A leucine on a helix of the target, a PTS EIIB type-4 domain-containing protein from Lactobacillales, offers its side chain to three helices of a 79-residue minibinder. Nearby, an acidic binder loop runs past the target's arginines and lysines.

Target sequence: MTVVGARIDNRLLHGIVATSWAPRSNANRVMVIDDEVADNPVEKQAMRLGRPTGMATSIISRRVALENFKKHKYDRQRVFIVSKTPEVFLDLINSGVKISELILGGTLTYEGAIKVTNRAYIKKEQLSVYQQILDKECTIISQYVPNDKKIDVSKFIKRSE

Starting binder: QSAYDALRRISLREQERVERDGVGDDDDGEDDGVDAAEMYRNLDKIPKSEVKKMLRIVIDMLQDDELFRAATRAYEELQ

In silico complex, binder last:
């Protein structure tokens, strides 16, 4: 299995991802999928400064990620993927990338959103995206740091029906 | 000025780390053609709002107390 970790985090590659989540997954590549950062040389170069020790780092757009997985570019690697949105992970899954678990790590606060934790919210307009991810046999849990209690996100998605 | 110094110092530290562990960011077709060293030499040509974004990103990633404090001070001065 090429993807060894998948996390939604509005801060993308920040300290706990670099020092805790990515290393604990035994990844040898951290992949940031974000169109804004990938297309902004200034932001991209700043984010490269946070490379986890011993890991290759990809900072790429959604389109490039989908294309590279389709070409089997990462088949011999262990990839930890971080992105801001569930849509990126659904696109990867629908394109044939196997993702068994998605961590809802951190989001912005949104008016009217479903609160999972103090750090993680689900927009009501994204409920369908989360449900489709669950339907593809991908579990969704919420943790900010690895020692946090695992919160089953599916209960928040089905209860909102 | 202090923002440029903080970012330049952090960039040099990362270059040393890459040399030490031999693993870099170069193999997935993401290369945007940007010469990082040239960019860090010409920070004064980058809009202030972009420098602020750079500092926010590096503050979120830092593990080194000295460089974290320098980046935080620089961020606050741009406020």
């Amino acid at each position: 299995m090429t993807v060894v970790g998948a996390r939604i985090d509005n801060r993308l590659l920040h300290g706990i991802v670099a020092t805790s989540w990515a290393p604990r997954s035994n990844a040898n590549r951290v992949m940031v999928i974000d169109d804004e950062v990938a297309d902004n040389p200034v932001e991209k170069q700043a984010m490269r400064l946070g490379r986890p020790t011993g890991m290759a780092t990809s900072i790429i757009s959604r389109r490039v990620a989908l294309e590279n997985f389709k070409k089997h570019k990462y088949d011999r690697q262990r990839v930890f993927i971080v992105s801001k949105t569930p849509e990126v992970f659904l696109d990867l899954i629908n394109s044939g990338v196997k993702i068994s678990e998605l961590i809802l790590g951190g989001t912005l606060t949104y008016e009217g959103a479903i609160k999972v934790t103090n750090r993680a919210y689900i927009k009501k307009e994204q409920l369908s995206v989360y449900q489709q991810i669950l339907d593809k046999e991908c579990t969704i849990i919420s943790q900010y740091v690895p020692n946090d209690k695992k919160i089953d996100v599916s209960k928040f998605i089905k209860r909102s029906e | 000025q202090s923002a440029y110094d903080a970012l330049r110092r952090i960039s040099l530290r990362e270059q040393e780390r890459v040399e030490r562990d031999g693993v870099g960011d170069d193999d997935d077709g993401e290369d945007d053609g940007v010469d990082a060293a040239e960019m860090y030499r010409n920070l004064d040509k980058i809009p202030k709002s972009e420098v602020k974004k750079m500092l926010r990103i590096v503050i979120d990633m830092l593990q080194d107390d000295e460089l974290f404090r320098a980046a935080t001070r620089a961020y606050e001065e741009l406020q």

That leucine is target L49, and the binder's first helix also pairs acids with neighbouring target R51. All structures here are predicted, and every verdict on binding is computed from them, not measured. Each candidate is made from, and compared with, the reference, meaning the best design so far. Residues belong to the binder unless marked as the target's.

## Candidate 1: E30D/M54L

In the computational screen, E30D/M54L is predicted to weaken binding. In the reference, loop residue E30 rests against target I60, while M54 on the third helix covers target V42 and A46. Both replacements are conservative, yet the candidate cannot be placed reliably on the target, so contacts cannot explain the loss.

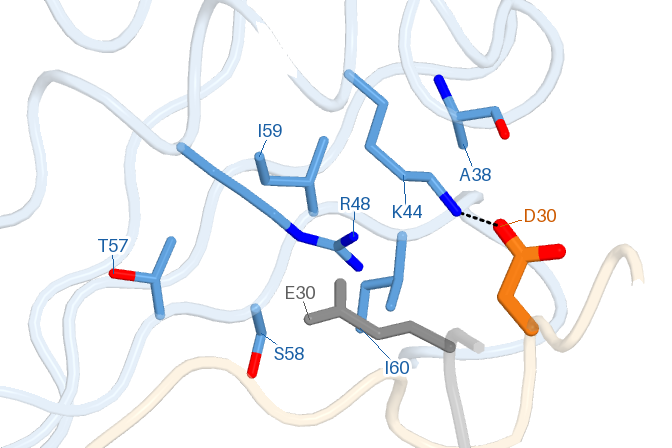
E30D near target K44, R48 and I60, with the old side chain gray, the new one orange and target residues blue. These views use one predicted model apiece and draw its polar contacts as dashes; the text follows the consensus of the predictions, so the two can differ.

## Candidate 2: E30R/M54Q

The predicted affinity conferred by E30R/M54Q trails that of the reference. One replacement reverses a charge near basic target residues, and the other brings an amide to the nonpolar target V42 and A46. Either could be costly, but no dependable bound structure emerges to separate them.

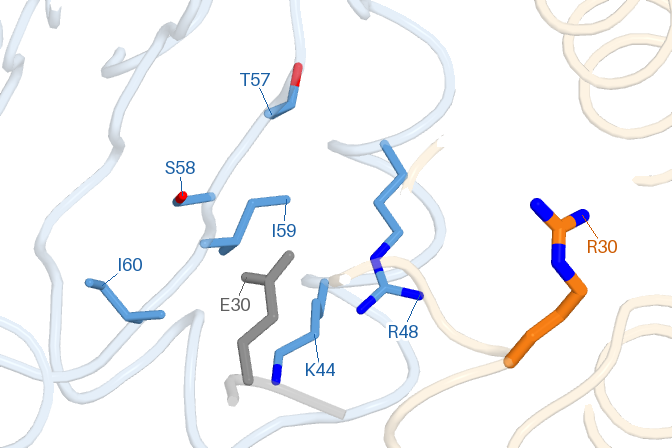
E30R, with the candidate laid onto the earlier pose, near target K44, R48 and I60.

## Candidate 3: R13F/I46E

What R13F/I46E does to modelled binding is weaken it. R13, on the first helix, has no lasting partner, whereas loop residue I46 leans on target V42. A carboxylate plausibly suits that valine poorly, although the binding mode is uncertain and neither replacement is tested alone.

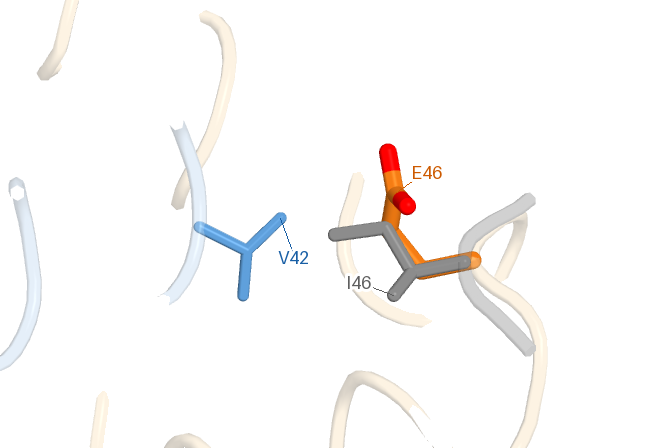
I46E beside target V42.

## Candidate 4: G29Y/I46M

Against the target, the G29Y/I46M form is predicted to perform on a par with the reference. Loop residue G29 only grazes target K73; tyrosine lies against target K44, R48 and I59 and hydrogen-bonds to the arginine. M46 keeps the nonpolar contact with target V42. Neighbouring aspartates gain and lose partners, suggesting that the loop rearranges without net benefit.

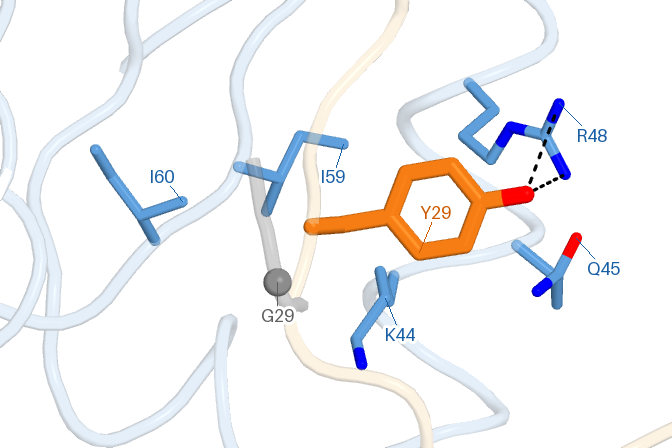
G29Y, with the old binder laid onto the new pose, near target K44, R48 and I59.

## Candidate 5: E30D/Y40F

The E30D/Y40F variant is essentially no different from the reference in computed binding. D30 stays against target I60, adding a salt bridge to target R48 and a backbone hydrogen bond to target K44. On the second helix, F40 gives up the tyrosine's bond to the backbone of target Q45 but rests on that residue and target L49. Tolerance of E30D here casts suspicion on M54L in the first candidate.

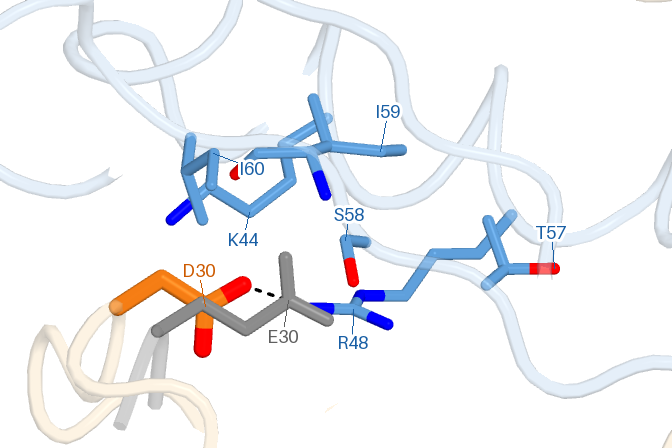
E30D among target K44, R48 and I60.

## Candidate 6: R13L/E14L

Should R13L/E14L be made, recognition of the target is expected to continue much unaltered. Position 13 remains without a steady partner. Next to it, leucine forfeits the salt bridge from E14 to target R51 while keeping contact with target L49, so the bridge appears dispensable or offset by a better nonpolar match.

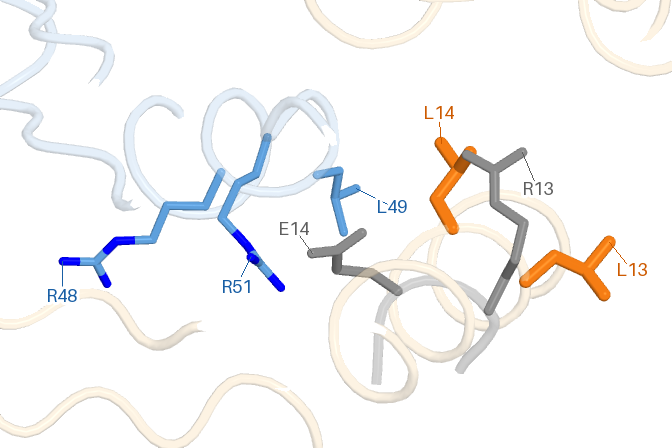
E14L and R13L with target R48, L49 and R51.

## Candidate 7: D28Y/D60V

The screen predicts that D28Y/D60V leaves binding about the same. Loop residue D28 pairs with target R29 and bonds to target S58, N68 and K73; tyrosine moves to target K44, R48 and I59. On the third helix, V60 loses the salt bridge to target R11 but touches target R11 and H14. Its main-chain bond to target G15, which needs no particular side chain, persists.

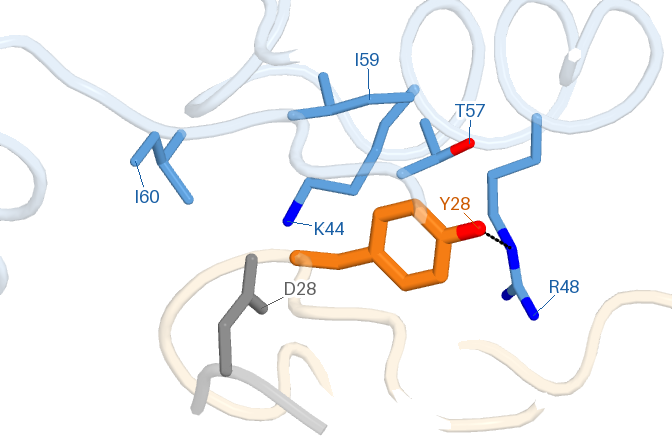
D28Y, with the old binder laid onto the new pose, near target K44, R48 and I59.

## Candidate 8: V18N/E30Y

The computed affinity conferred by V18N/E30Y roughly equals that of the reference. On the first helix, asparagine turns a glancing contact with target R51 into a hydrogen bond. Y30 leaves target I60 and merely brushes target A38, D39 and K44. Gain and loss may cancel, or both may be minor.

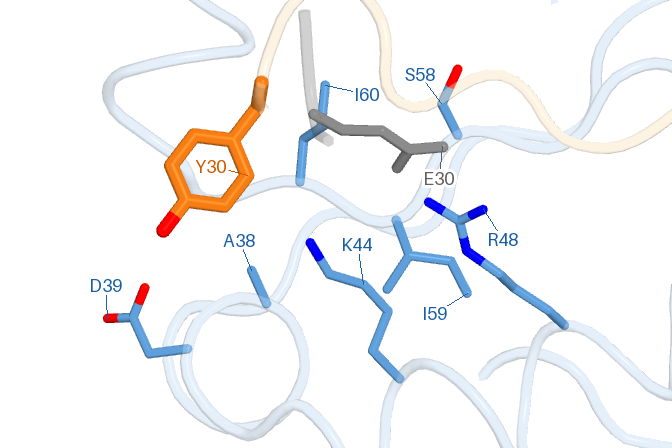
E30Y near target A38, D39, K44 and I60.

## Candidate 9: Y40F/S49D

What Y40F/S49D does to predicted binding is leave it much as it is. Binder position 49, on the third helix, engages nothing consistently before or after. F40 again lies on target Q45 and L49 without the tyrosine's hydrogen bond, suggesting that the hydroxyl contributes little.

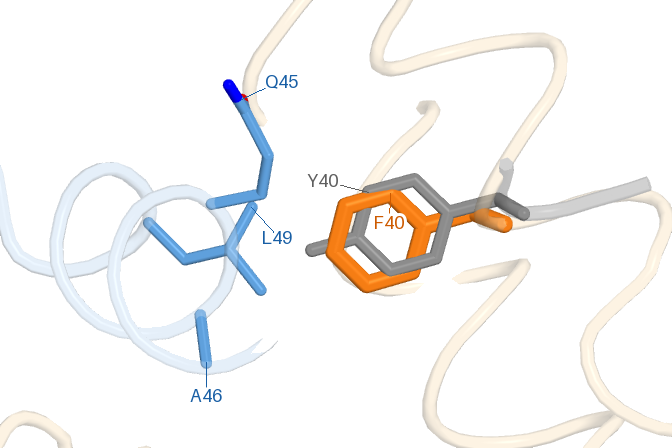
Y40F beside target Q45, A46 and L49.

## Candidate 10: M54A/M61I

The M54A/M61I form performs, in the model, about as well as the reference. A54 retains target V42 but no longer reaches target A46. Further along the third helix, I61 keeps target M47, L49 and G50 and releases target L13. New first-helix contacts may compensate; in any case, methionine seems essential at neither position.

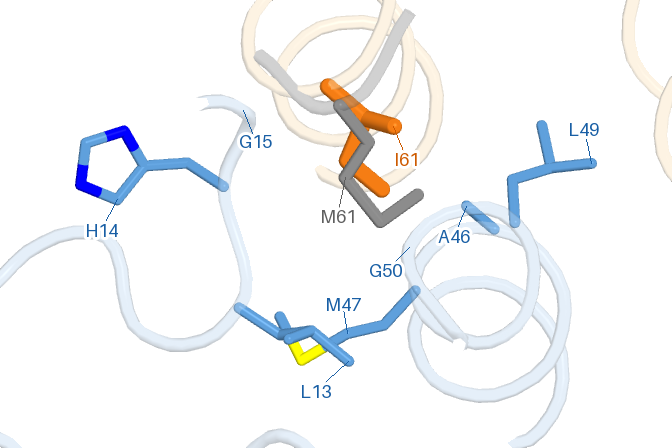
M61I among target L13, M47, L49 and G50.

## Candidate 11: E30D/M61A

The E30D/M61A variant is predicted to bind much like the reference. D30 exchanges target I60 for a salt bridge and backbone bond to target K44. Alanine scarcely reaches the pocket that M61 fills between target L13, M47, L49 and G50. Unless D30 masks a loss, nonpolar bulk earns little there.

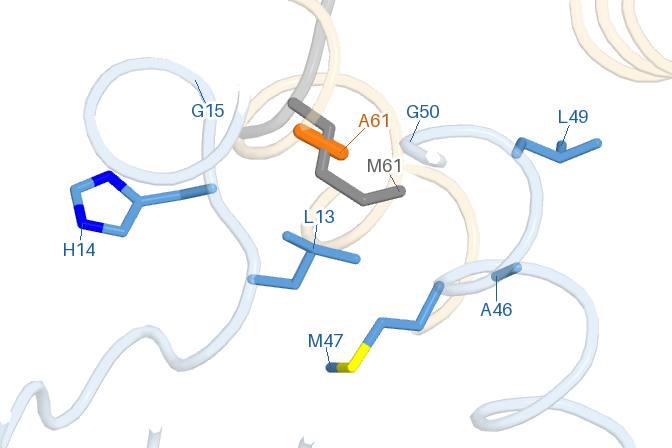
M61A near target L13, H14, G15 and G50.

## Candidate 12: S11T/E14L

With S11T/E14L, recognition of the target is expected to improve, and this candidate becomes the reference. S11 hardly meets target L49, whereas threonine, with its extra methyl group, settles against it alongside L14, Q15 and V18. I10 lets go of that leucine, and the E14 salt bridge and R17 hydrogen bonds are lost. Better burial of target L49 is the likely gain. Since E14L is neutral alongside R13L, threonine or the pairing may be responsible.

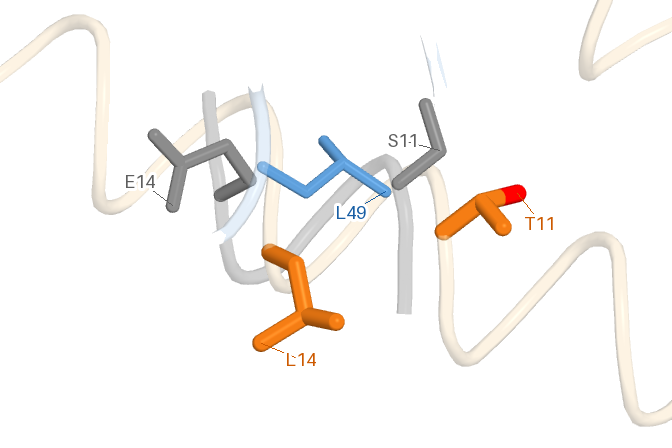
S11T and E14L at target L49, with the old binder laid onto the new pose.

## Candidate 13: E30G/A36T

In the screen, E30G/A36T is predicted to weaken binding. Glycine removes only a faint contact with target K44, and T36 on the second helix adds a hydrogen bond to target Q45, which alanine simply touches. However, Y40 loses target Q45 and L49, and D28 loses its salt bridge to target K73. The branched threonine may displace Y40, or glycine may loosen the loop.

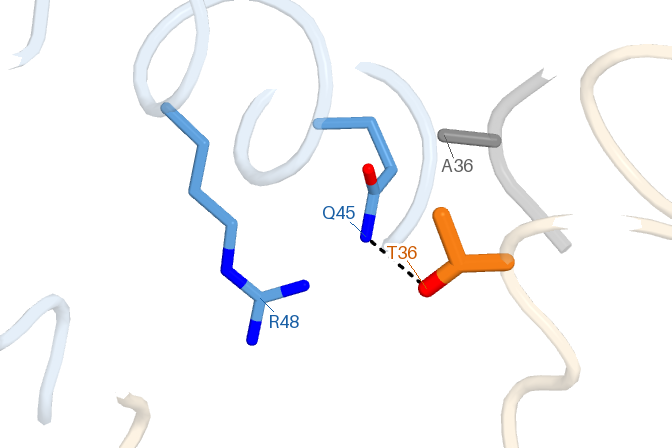
A36T beside target Q45 and R48.

## Candidate 14: A36P/D60G

The predicted affinity conferred by A36P/D60G exceeds that of the reference, and both replacements are carried forward. Proline keeps alanine's contact with target Q45 and may stiffen the beginning of the second helix. Glycine abandons target R11, salt bridge included, but preserves the main-chain bond to target G15. Meanwhile D28 switches from target K73 to target R48 and I59. These contacts do not reveal which replacement helps.

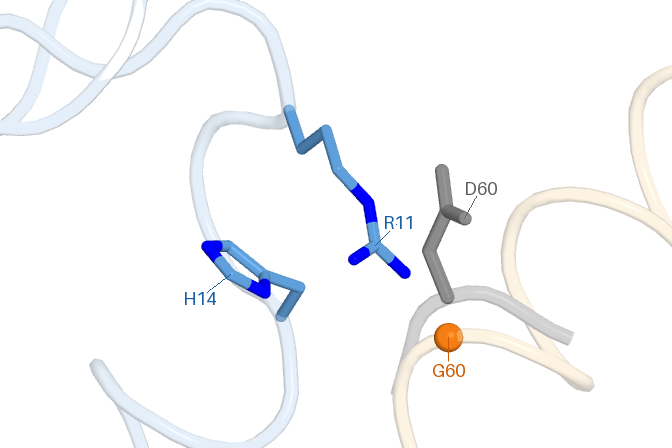
D60G near target R11 and H14.

## Candidate 15: D21Q/E50F

What D21Q/E50F does to modelled binding is weaken it severely. In the reference, D21 on the first helix pairs with target R51 and bonds to the backbone of target G54, while E50 on the third bonds to target N40. Glutamine cannot form the salt bridge, nor phenylalanine the hydrogen bond. Either loss could matter, but the candidate yields no trustworthy complex to inspect.

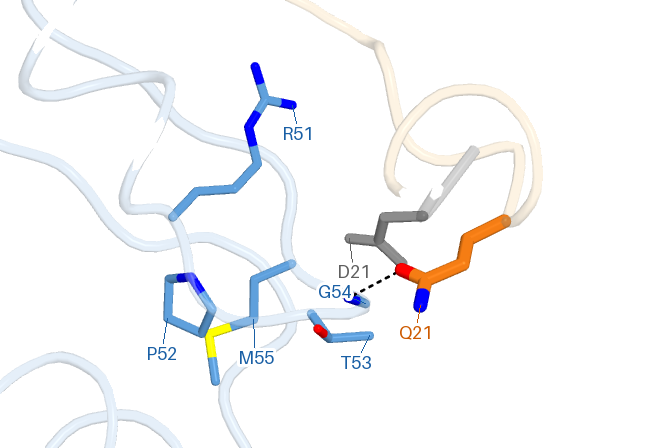
D21Q near target R51, T53 and G54.

## Candidate 16: L14F/D26K

Against the target, the L14F/D26K form is computed to perform far worse than the reference. Loop residue D26 pairs with target R51 and bonds to the backbone of target T57; lysine does neither and brings positive charge toward arginines. F14 still meets target L49, but Q15 and V18 withdraw from it. Repulsion and crowding are both plausible causes.

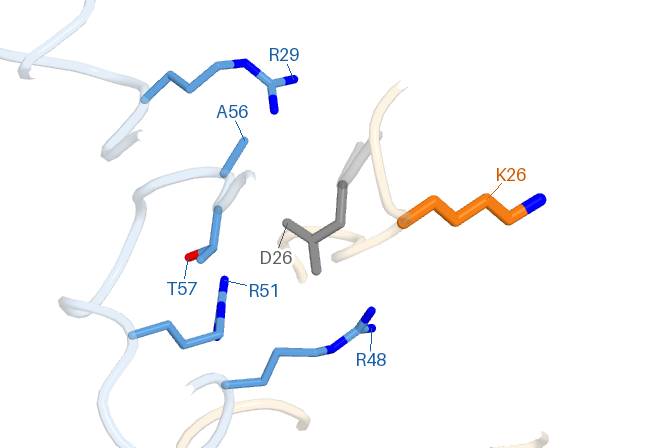
D26K among target R29, R48, R51 and T57.

## Candidate 17: M61Q/L67D

The M61Q/L67D variant is predicted to be a far stronger binder than the reference, and takes its place. M61 offers only nonpolar contact to target M47, L49 and G50. Glutamine stays against target G50 and hydrogen-bonds to the backbone of target L13, A46 and M47. Its amide probably satisfies polar groups that methionine, isoleucine and alanine cannot. Position 67, on the fourth helix, has no steady target contact in either form, though an indirect contribution remains possible.

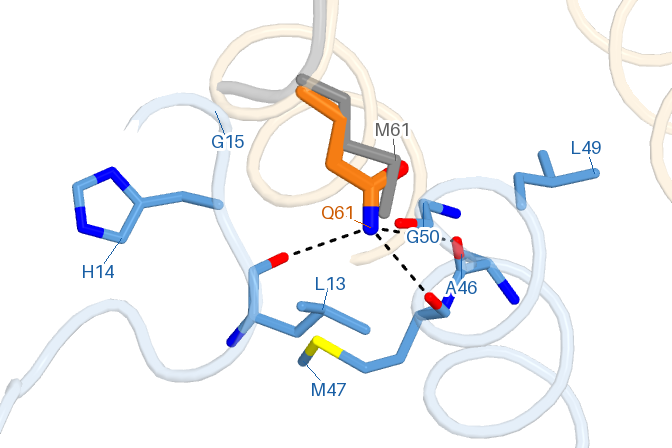
M61Q among target L13, A46, M47 and G50.

## Candidate 18: V18E/V23A

Should V18E/V23A be made, recognition of the target is expected to deteriorate sharply. E18 gains a salt bridge to target R51 but gives up the valine's contact with target L49 and its backbone bond to the arginine. In the loop, alanine falls short of V23's fit against target G54 and M55. Q61 also loses its bond to target A46. The new charge pair apparently cannot repay these losses.

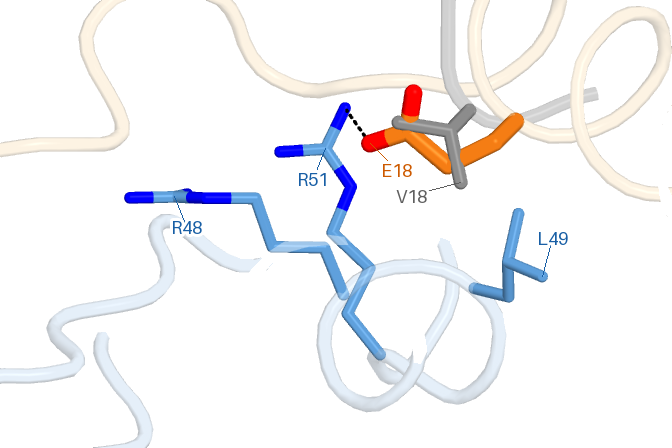
V18E beside target R48, L49 and R51.

## The resulting design

The best design overall is candidate 17, which carries S11T/E14L/A36P/D60G/M61Q/L67D. It is predicted to bind far better than the starting binder, and its interface is modelled with confidence.

Final binder: QSAYDALRRITLRLQERVERDGVGDDDDGEDDGVDPAEMYRNLDKIPKSEVKKMLRIVIGQLQDDEDFRAATRAYEELQ

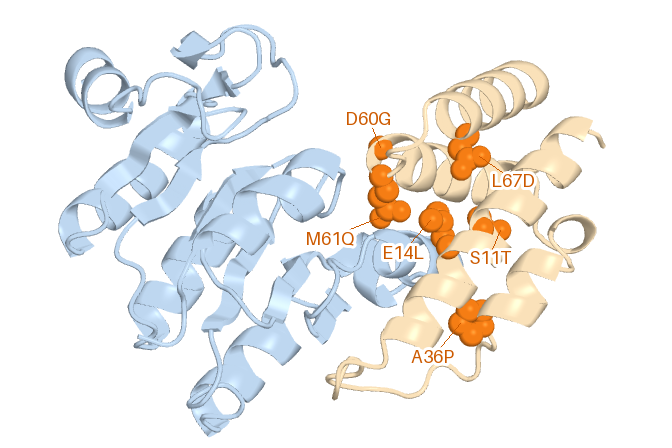
The whole final complex, with the target pale blue, the binder pale orange and side chains that differ from the start as orange spheres.

The predictions favor a close collar around target L49, formed by the modestly sized T11, L14, Q15 and V18 and an aromatic ring at position 40. Nonpolar M39, M54 and I57 cover more of the same target helix. At position 61 they favor glutamine, whose amide reaches the target's backbone. Proline at 36 and glycine at 60 are favored as a pair, with no need for a salt bridge to target R11.

The favored design also keeps acids at 21 and 26 near target R51, valine at 23, and a hydrogen-bonding side chain at 50. Since replacements come in pairs, the cautions are provisional: avoid positive charge at 26, an aromatic ring at 14, threonine at 36, and carboxylates at 18 or 46. An added hydrogen bond or salt bridge brings no predicted benefit in the candidates that lose coverage of target L49 from V18 or Y40.